The target is a nucleotidyltransferase from Thermoplasmata archaeon HGW-Thermoplasmata-1, and the binder is an antibody Fv.

Target sequence: MDTHALIKIKEFKKELEDANVDPDRVVFFGSRTTDNYRDDSDIDLLVVSKKFRGVNVLKRGVMLYKHWNLDYPVDFICLTPEEFNERKNRFSIVSEALVAGVVV

Starting design: VH: EVQLLESGGGLVQPGGSLRLSCAASGITSMDRIFFYWVRQAPGKGLEWIGSIIYYLGIVTYYADSAKGRFTISRDNSKNTLYLQMNSLRAEDTAVYYCARFEPRGPTSSWLWGQGTLVTVSS VL: DIQMTQSPSSLSASVGDRVTITCQASESVSRYYLAWYQQKPGKAPKLLIYRASNLQSGVPSRFSGSGSGTDFTLTISSLQPEDFATYYCQQDNSGSDTFLTFGGGTKVEIK

Co-folded model of the target and the binder:
């Protein structure tokens, strides 16, 4: 577990809250949540927000990336609460992230 | 040292077209960097025209004053941003700045070019 | 669109004076989106303050920013000769259709 990254992700969630991005849920997943990661490994985040309703997928990522001031490569999965609820209960990247990831 | 240099400004008649360029030096890629066009009419304040970023794909944004007339594009192989302006009007007379914002790194940073003058007149 | 109303539009002050410039948004904006710029005649804008209160590298500590919600303030604690310029607030609202909005500017002149 990259505990330094986790601390920074908590700060990022706070910045999103202050920016009215309304992050209902942030899940940290992928290699940096394991013992087997490299210095150049991405931070992988699942972010759920009602603010993504009616927003295309590329623009959702840009909404989050604007606040990303960390010196890590990052990948976002950006879902509405409806999309999240649909996917969390079946075999998907979302359900795998919930099993193996860390809720922030 | 990162620098932005605008070019392509000049005198154009109403209804004409002009393409501005913004060359970014001191960077290896424009990807995941926010680029902006901002203009300033003589004696007036700053007005945002539009934005572009490549993040998993090209995303653009336009002010209402630019929609339908102006197009922002880029050529990453040349580290160059473009503003295509069509159907120009007298009120488009301004100094046009490009700007960038890099969110990653030890500090966030904004960088502005020196500007290029566009004059729309008969 | 979010509008930014900047006050005053101009002011005259003496070297050593404390100068306060305000910017009011038409709807609440996050401190994260709020920046202040200085612009001298014939020059591009220079960033002073980002995220409402963070001082940009190389900017003197006499500049400070504060505020939240709809009301934001730039303060120059002791005006210097090089501070005579026009100042702009900027918001960069990634949560709406409008991404970059500037205040109308405040011209600071020597008295």

The site centers on a helical stretch of the target, where V62 and Y65 offer packing surface among K59, K66 and H67. Nearby are a loop around D71, the V74–F76 strand and a helix bearing E15, D18 and A19.

All outcomes come from evaluating the interfaces of predicted structures, with nothing measured. Each mutant is made from, and compared with, the best design so far, called the incumbent. Numbering is sequential along each chain and follows no antibody scheme.

## Mutant 1

The heavy-chain changes are F34D, Y55L, P103T and G105S. F34 lies against target V62, Y65 and K66, and Y55 against G61, V62, Y65 and F76. P103 also meets Y65, while G105 grazes the target loop.

The mutant ranks far lower, with no reliable pose. Losing aromatic surface and placing a charge beside target V62 probably both hurt.

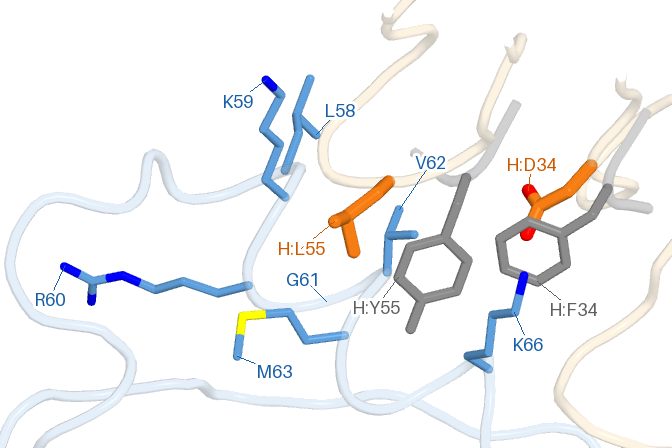
Heavy-chain Y55L and F34D are overlaid on the incumbent's pose near target G61, V62 and K66, with old side chains gray, new ones orange and target residues blue. These views use one predicted model apiece and draw its polar contacts as dashes; the text follows the consensus of the predictions, so the two can differ.

## Mutant 2

Light-chain Y33M replaces a CDR-L1 ring resting on target A19 and H67. Light-chain D92Q replaces a CDR-L3 aspartate that forms a salt bridge with target K66.

The predicted effect is strongly negative, and the antibody's placement becomes uncertain. Glutamine cannot balance the lysine's charge, although the missing ring may also matter.

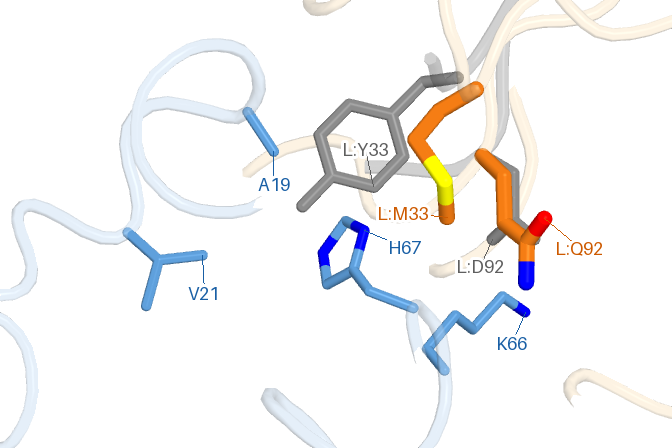
Light-chain Y33M and D92Q are overlaid on the incumbent's pose beside target A19, K66 and H67.

## Mutant 3

Heavy-chain E102Q, P103T and G105N in CDR-H3 accompany light-chain R51I. E102 has no steady contact, P103 meets target Y65, G105 skims the target loop, and R51 pairs with target E15.

This combination underperforms severely in silico and yields no dependable complex. Plausible causes are the loss of the E15 charge pair and of proline's restraint on CDR-H3.

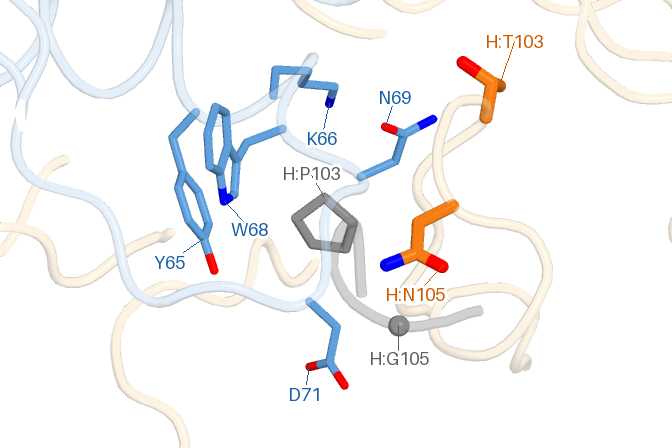
Heavy-chain P103T and G105N are superimposed on the incumbent's pose near target Y65, N69 and D71.

## Mutant 4

Heavy-chain I53Y and T60S alter CDR-H2, where I53 sits against target V62 and Y65 and T60 brushes K59.

The pair is computed to be highly unfavorable. No convincing pose emerges, perhaps because tyrosine is too large for the space isoleucine fills.

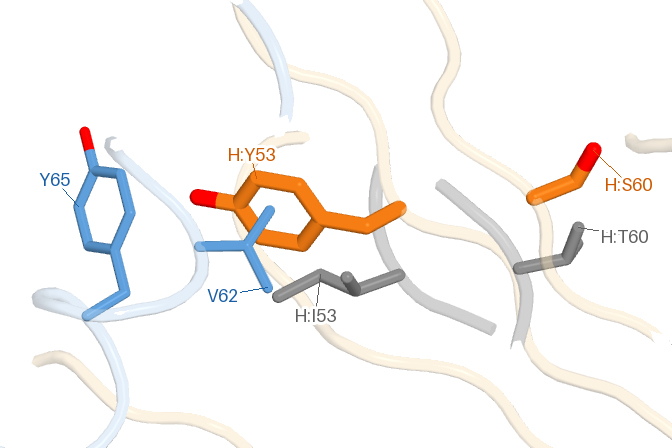
Heavy-chain I53Y and T60S appear with target V62 and Y65.

## Mutant 5

Heavy-chain R32I shortens a CDR-H1 residue that touches target Y65. Heavy-chain V59E replaces a valine nestled against target L58, K59 and V62.

The mutant ranks much lower, and its pose is unresolved. Glutamate might pair with the lysine, but burying it beside leucine and valine probably costs more. The arginine's loss may contribute too.

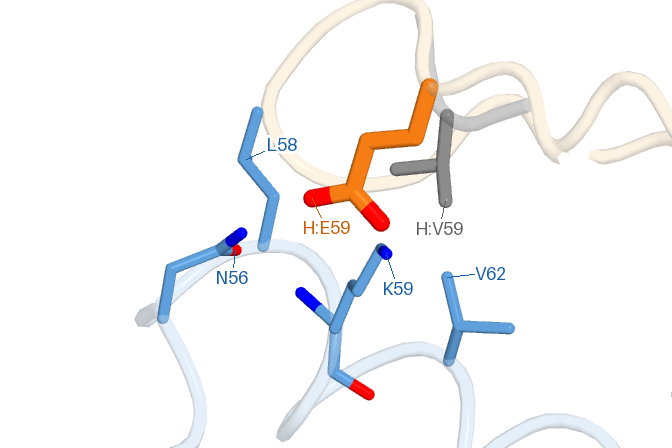
Heavy-chain V59E is overlaid on the incumbent's pose beside target L58, K59 and V62.

## Mutant 6

Heavy-chain Y55R and L56D bring charges into CDR-H2. Y55 covers target G61, V62, Y65 and F76, while L56 only grazes L58.

These changes are predicted to be strongly deleterious, leaving no trustworthy pose. This largely nonpolar patch probably cannot repay the cost of stripping water from charged groups.

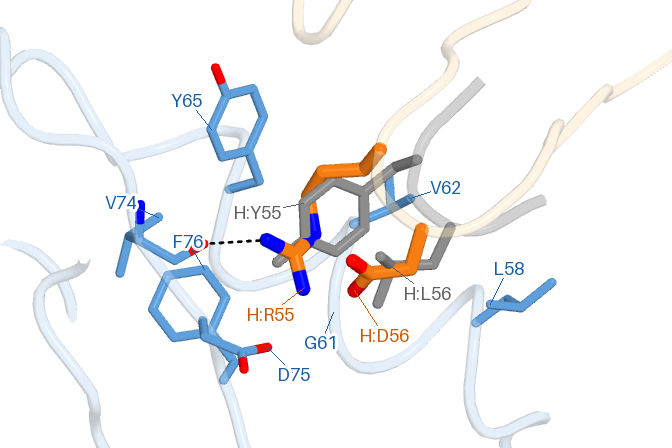
Heavy-chain Y55R and L56D are shown with target L58, V62, Y65 and F76.

## Mutant 7

Light-chain Y32F removes the hydroxyl from a ring touching target E15 and H67. Light-chain G95S adds a small side chain near target M63.

The pair is predicted to be roughly neutral, so the incumbent stays. F32 contacts target H67 and N69, and S95 remains peripheral. Heavy-chain Y55 trades packing with target V62 for a hydrogen bond to the V74 backbone. These small shifts may cancel out.

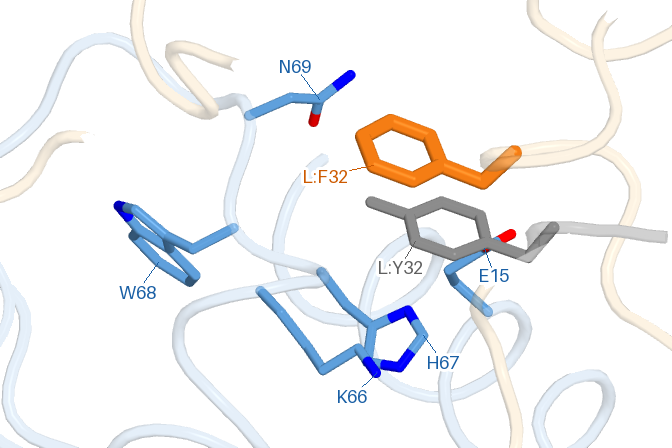
Light-chain Y32F appears with target E15, H67 and N69.

## Mutant 8

Heavy-chain Y55F removes the hydroxyl from the ring over target G61, V62, Y65 and F76. Light-chain S96P replaces a CDR-L3 serine with no steady contact.

The mutant outperforms the starting design in silico and becomes the incumbent. F55 contacts target G61, Y65, V74 and F76, while P96 reaches target V55. Phenylalanine may suit the nonpolar patch better, and proline may stiffen its loop while adding packing, but their contributions cannot be separated.

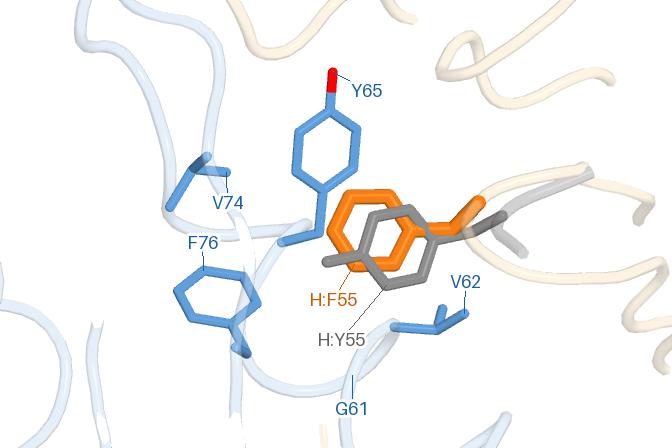
Heavy-chain Y55F is shown among target G61, Y65, V74 and F76.

## Mutant 9

Heavy-chain D31N neutralizes a residue with no steady contact. Light-chain Y33T replaces a ring that now lies on target K66 and H67 and hydrogen-bonds to the K66 backbone.

The predicted effect is positive, and both changes are carried forward. T33 scarcely reaches those residues, while light-chain D92 gains packing against K66. The smaller residue may leave more room for this charge pair, though the contacts do not clearly explain the gain.

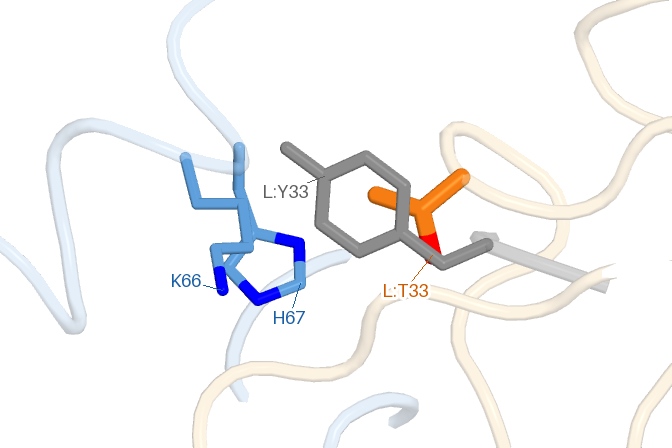
Light-chain Y33T appears beside target K66 and H67.

## Mutant 10

Heavy-chain F55W enlarges the ring on target G61, Y65 and F76. Heavy-chain P103L replaces the proline against Y65 and K66.

The result is computed to be very unfavorable. W55 adds contact with target V62, but heavy-chain L103 and F34 lose Y65, and heavy-chain R104 loses its salt bridge to target D71. Extra bulk or a looser CDR-H3 may displace neighboring contacts.

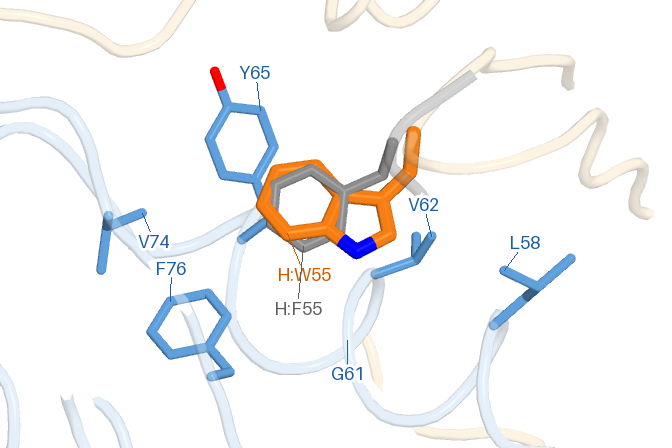
Heavy-chain F55W is shown with target G61, V62, Y65 and F76.

## Mutant 11

Light-chain D92F replaces the charge partner of target K66, and light-chain P96V replaces the proline against target V55 and M63.

This mutant ranks far below the incumbent and cannot be placed reliably. Phenylalanine forms no salt bridge, and valine may leave CDR-L3 more flexible.

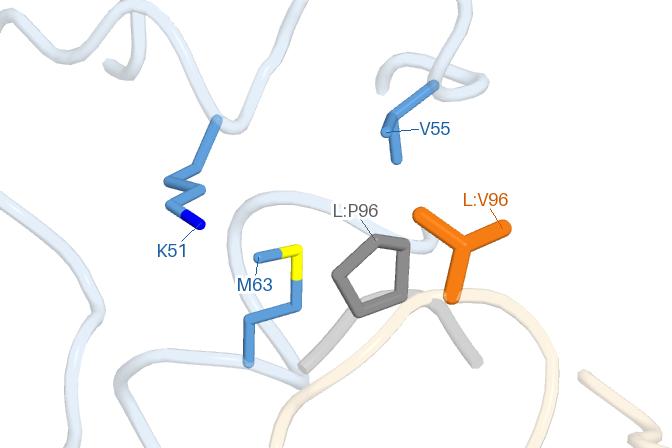
Light-chain P96V appears with target K51, V55 and M63.

## Mutant 12

Heavy-chain F55K replaces the ring on target G61, Y65 and F76. Light-chain S28V replaces a serine hydrogen-bonded to the backbone of target D18.

A large negative effect is predicted, without a credible pose. Both changes look mismatched, one putting charge on a nonpolar surface and the other removing a hydroxyl from a polar contact.

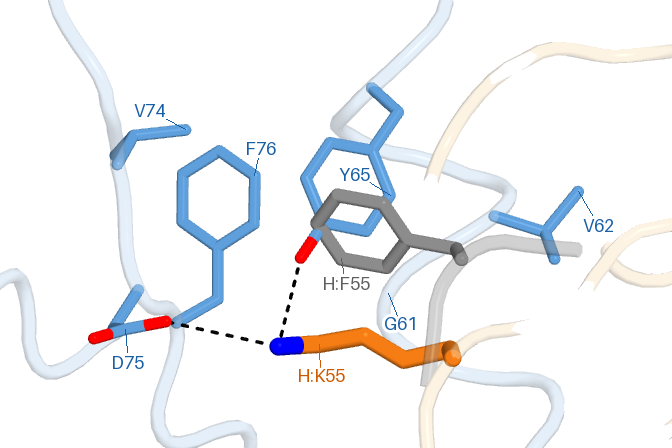
Heavy-chain F55K is shown near target G61, Y65 and F76.

## Mutant 13

Heavy-chain T60W and P103M join light-chain D92Q and S94T. T60 brushes target K59, P103 rests on Y65 and K66, and D92 pairs with K66. S94 hydrogen-bonds to target H67 and the M63 backbone.

The mutant underperforms by a wide margin in silico. Q92 touches K66 without a salt bridge, T94 loses the hydrogen bonds, M103 moves to target N69, and W60 stays marginal. Heavy-chain R104 also loses its bridge to target D71. A new bridge from light-chain D97 to target K59 apparently cannot compensate.

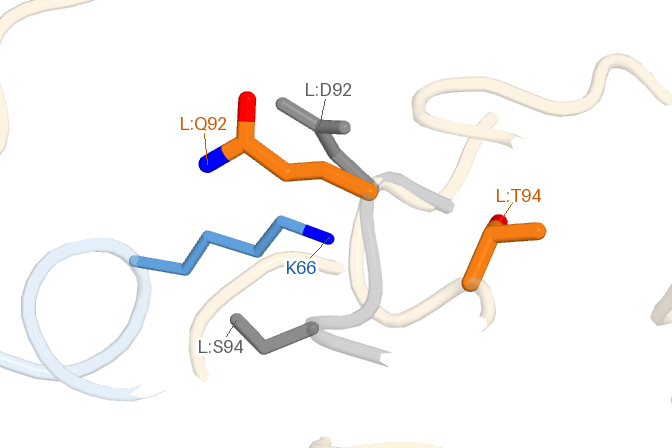
Light-chain S94T and D92Q appear by target K66, with the incumbent overlaid on the mutant's pose.

## Mutant 14

Heavy-chain S108G alters a CDR-H3 residue with no steady contact, while light-chain D92T replaces the aspartate paired with target K66.

Together they are predicted to be severely deleterious, and the pose is uncertain. Loss of the salt bridge is the simplest explanation, although glycine could also loosen CDR-H3.

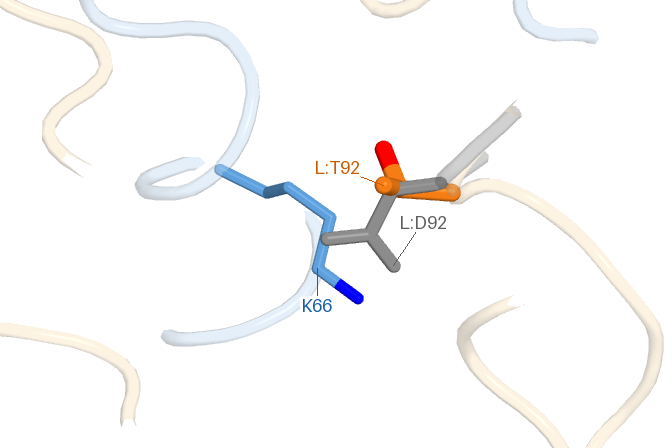
Light-chain D92T is overlaid on the incumbent's pose beside target K66.

## Mutant 15

Heavy-chain I53Q, F101S and G105L accompany light-chain D92M. I53 contacts target V62 and Y65, F101 grazes K66, and D92 pairs with that lysine. G105 now makes backbone hydrogen bonds with target N69 and L70.

The combination ranks far lower and gives no reliable complex. It probably sacrifices both nonpolar packing and the charge pair, and leucine may crowd the target loop.

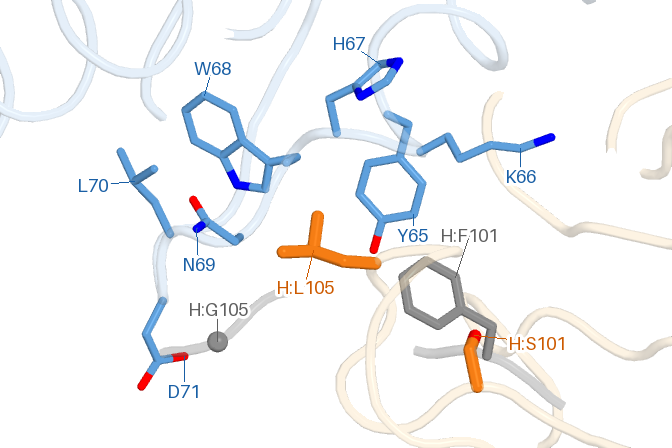
Heavy-chain G105L and F101S are superimposed on the incumbent's pose near target K66, N69 and L70.

## Mutant 16

Heavy-chain R104W replaces an arginine that pairs with target D71, lies against W68 and Y72, and hydrogen-bonds to their backbones. Light-chain V29Q alters a residue skimming target D18.

The pair is computed to be unfavorable. W104 spreads across target Y65, W68, D71, Y72 and P73, Q29 stays peripheral, and light-chain S94 loses packing with target H67. Broader packing seems a poor exchange for arginine's polar interactions.

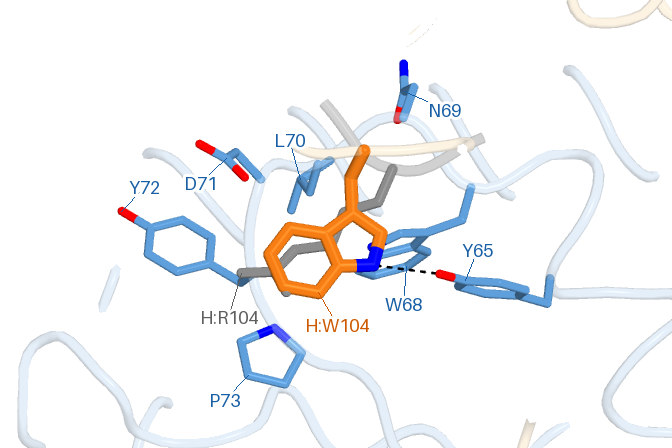
Heavy-chain R104W is shown with target W68, D71, Y72 and P73.

## Mutant 17

Heavy-chain F101Y and G105N come with light-chain T98N and F99K. F101 grazes target K66, and G105 bonds through its backbone to target N69 and L70. Neither light-chain residue has a steady contact.

The mutant ranks higher and becomes the incumbent. N98 gains a hydrogen bond to K66 and Y101 still only grazes it, while N105 and K99 make no steady contact. Another partner for the lysine may outweigh the lost backbone bonds, but no change is tested alone. G105N also appears in mutant 3 and is evidently tolerated in this new setting.

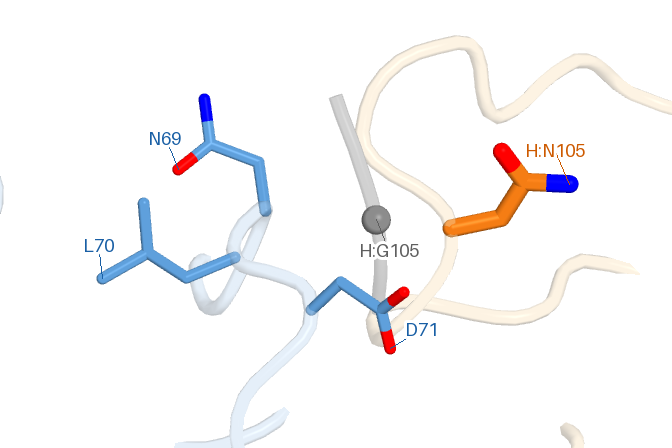
Heavy-chain G105N appears with target N69, L70 and D71.

## Mutant 18

Heavy-chain P103Y replaces the proline on target Y65 and W68. Light-chain S30H, T33H and P96I alter residues that respectively touch target A19, graze H67 and touch V55.

The predicted effect is sharply negative. H30 reaches target E15 and D18, H33 hydrogen-bonds to H67, I96 moves to M63, and Y103 shifts to K66. Heavy-chain F34 loses target Y65, and heavy-chain R32 loses its bonds to target V74 and D75. The new contacts appear to come at the expense of the heavy chain's fit.

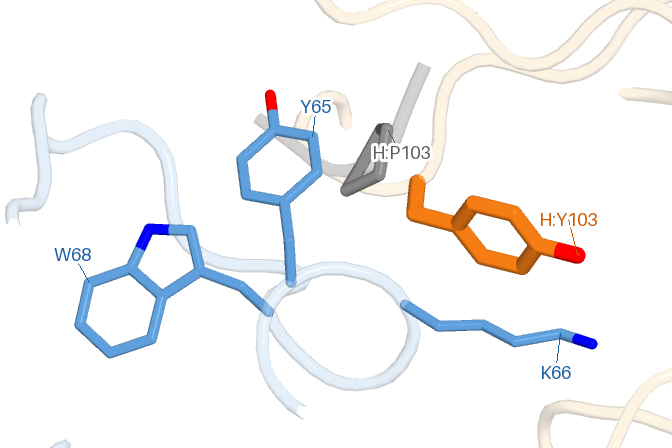
Heavy-chain P103Y is shown with target Y65, K66 and W68.

## What the target wants

The best design is mutant 17, which ranks far above the start in silico. It carries heavy-chain D31N, Y55F, F101Y and G105N, and light-chain Y33T, S96P, T98N and F99K.

Final design: VH: EVQLLESGGGLVQPGGSLRLSCAASGITSMNRIFFYWVRQAPGKGLEWIGSIIYFLGIVTYYADSAKGRFTISRDNSKNTLYLQMNSLRAEDTAVYYCARYEPRNPTSSWLWGQGTLVTVSS VL: DIQMTQSPSSLSASVGDRVTITCQASESVSRYTLAWYQQKPGKAPKLLIYRASNLQSGVPSRFSGSGSGTDFTLTISSLQPEDFATYYCQQDNSGPDNKLTFGGGTKVEIK

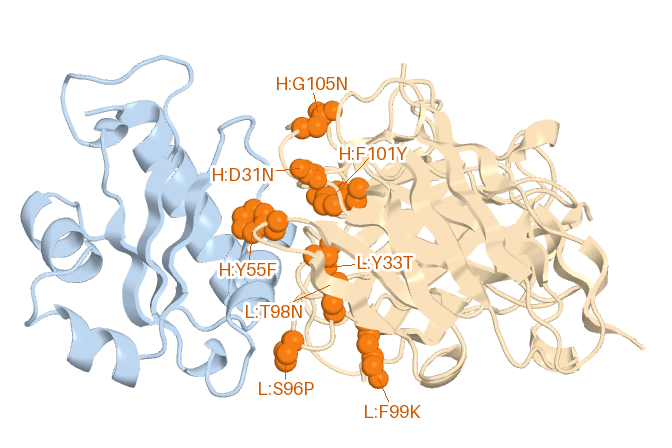
The final complex shows the target in pale blue and the binder in pale orange, with side chains that differ from the start as orange spheres.

Because every mutant combines changes, preferences at single positions remain inferences. The predictions favor a snug nonpolar core, with heavy-chain F34, I53, F55 and V59 covering the helix around target V62 and Y65. Phenylalanine or tyrosine suits heavy-chain position 55, whereas mutants with leucine, tryptophan, arginine or lysine there rank far lower. So does every mutant replacing heavy-chain P103, which suggests a need for a compact, rigid residue against Y65.

Around this core, the predictions favor complementary charges and hydrogen bonds. The best-supported is light-chain D92 against target K66, joined by light-chain N98. Heavy-chain R104 pairs with target D71, heavy-chain R32 with D75, and light-chain R51 with E15. In CDR-L3, the small polar S94 bonds to the backbone of target M63, and P96 rests on target V55.

The predictions argue against adding charge or bulk to the core, and against giving up established salt bridges for extra packing.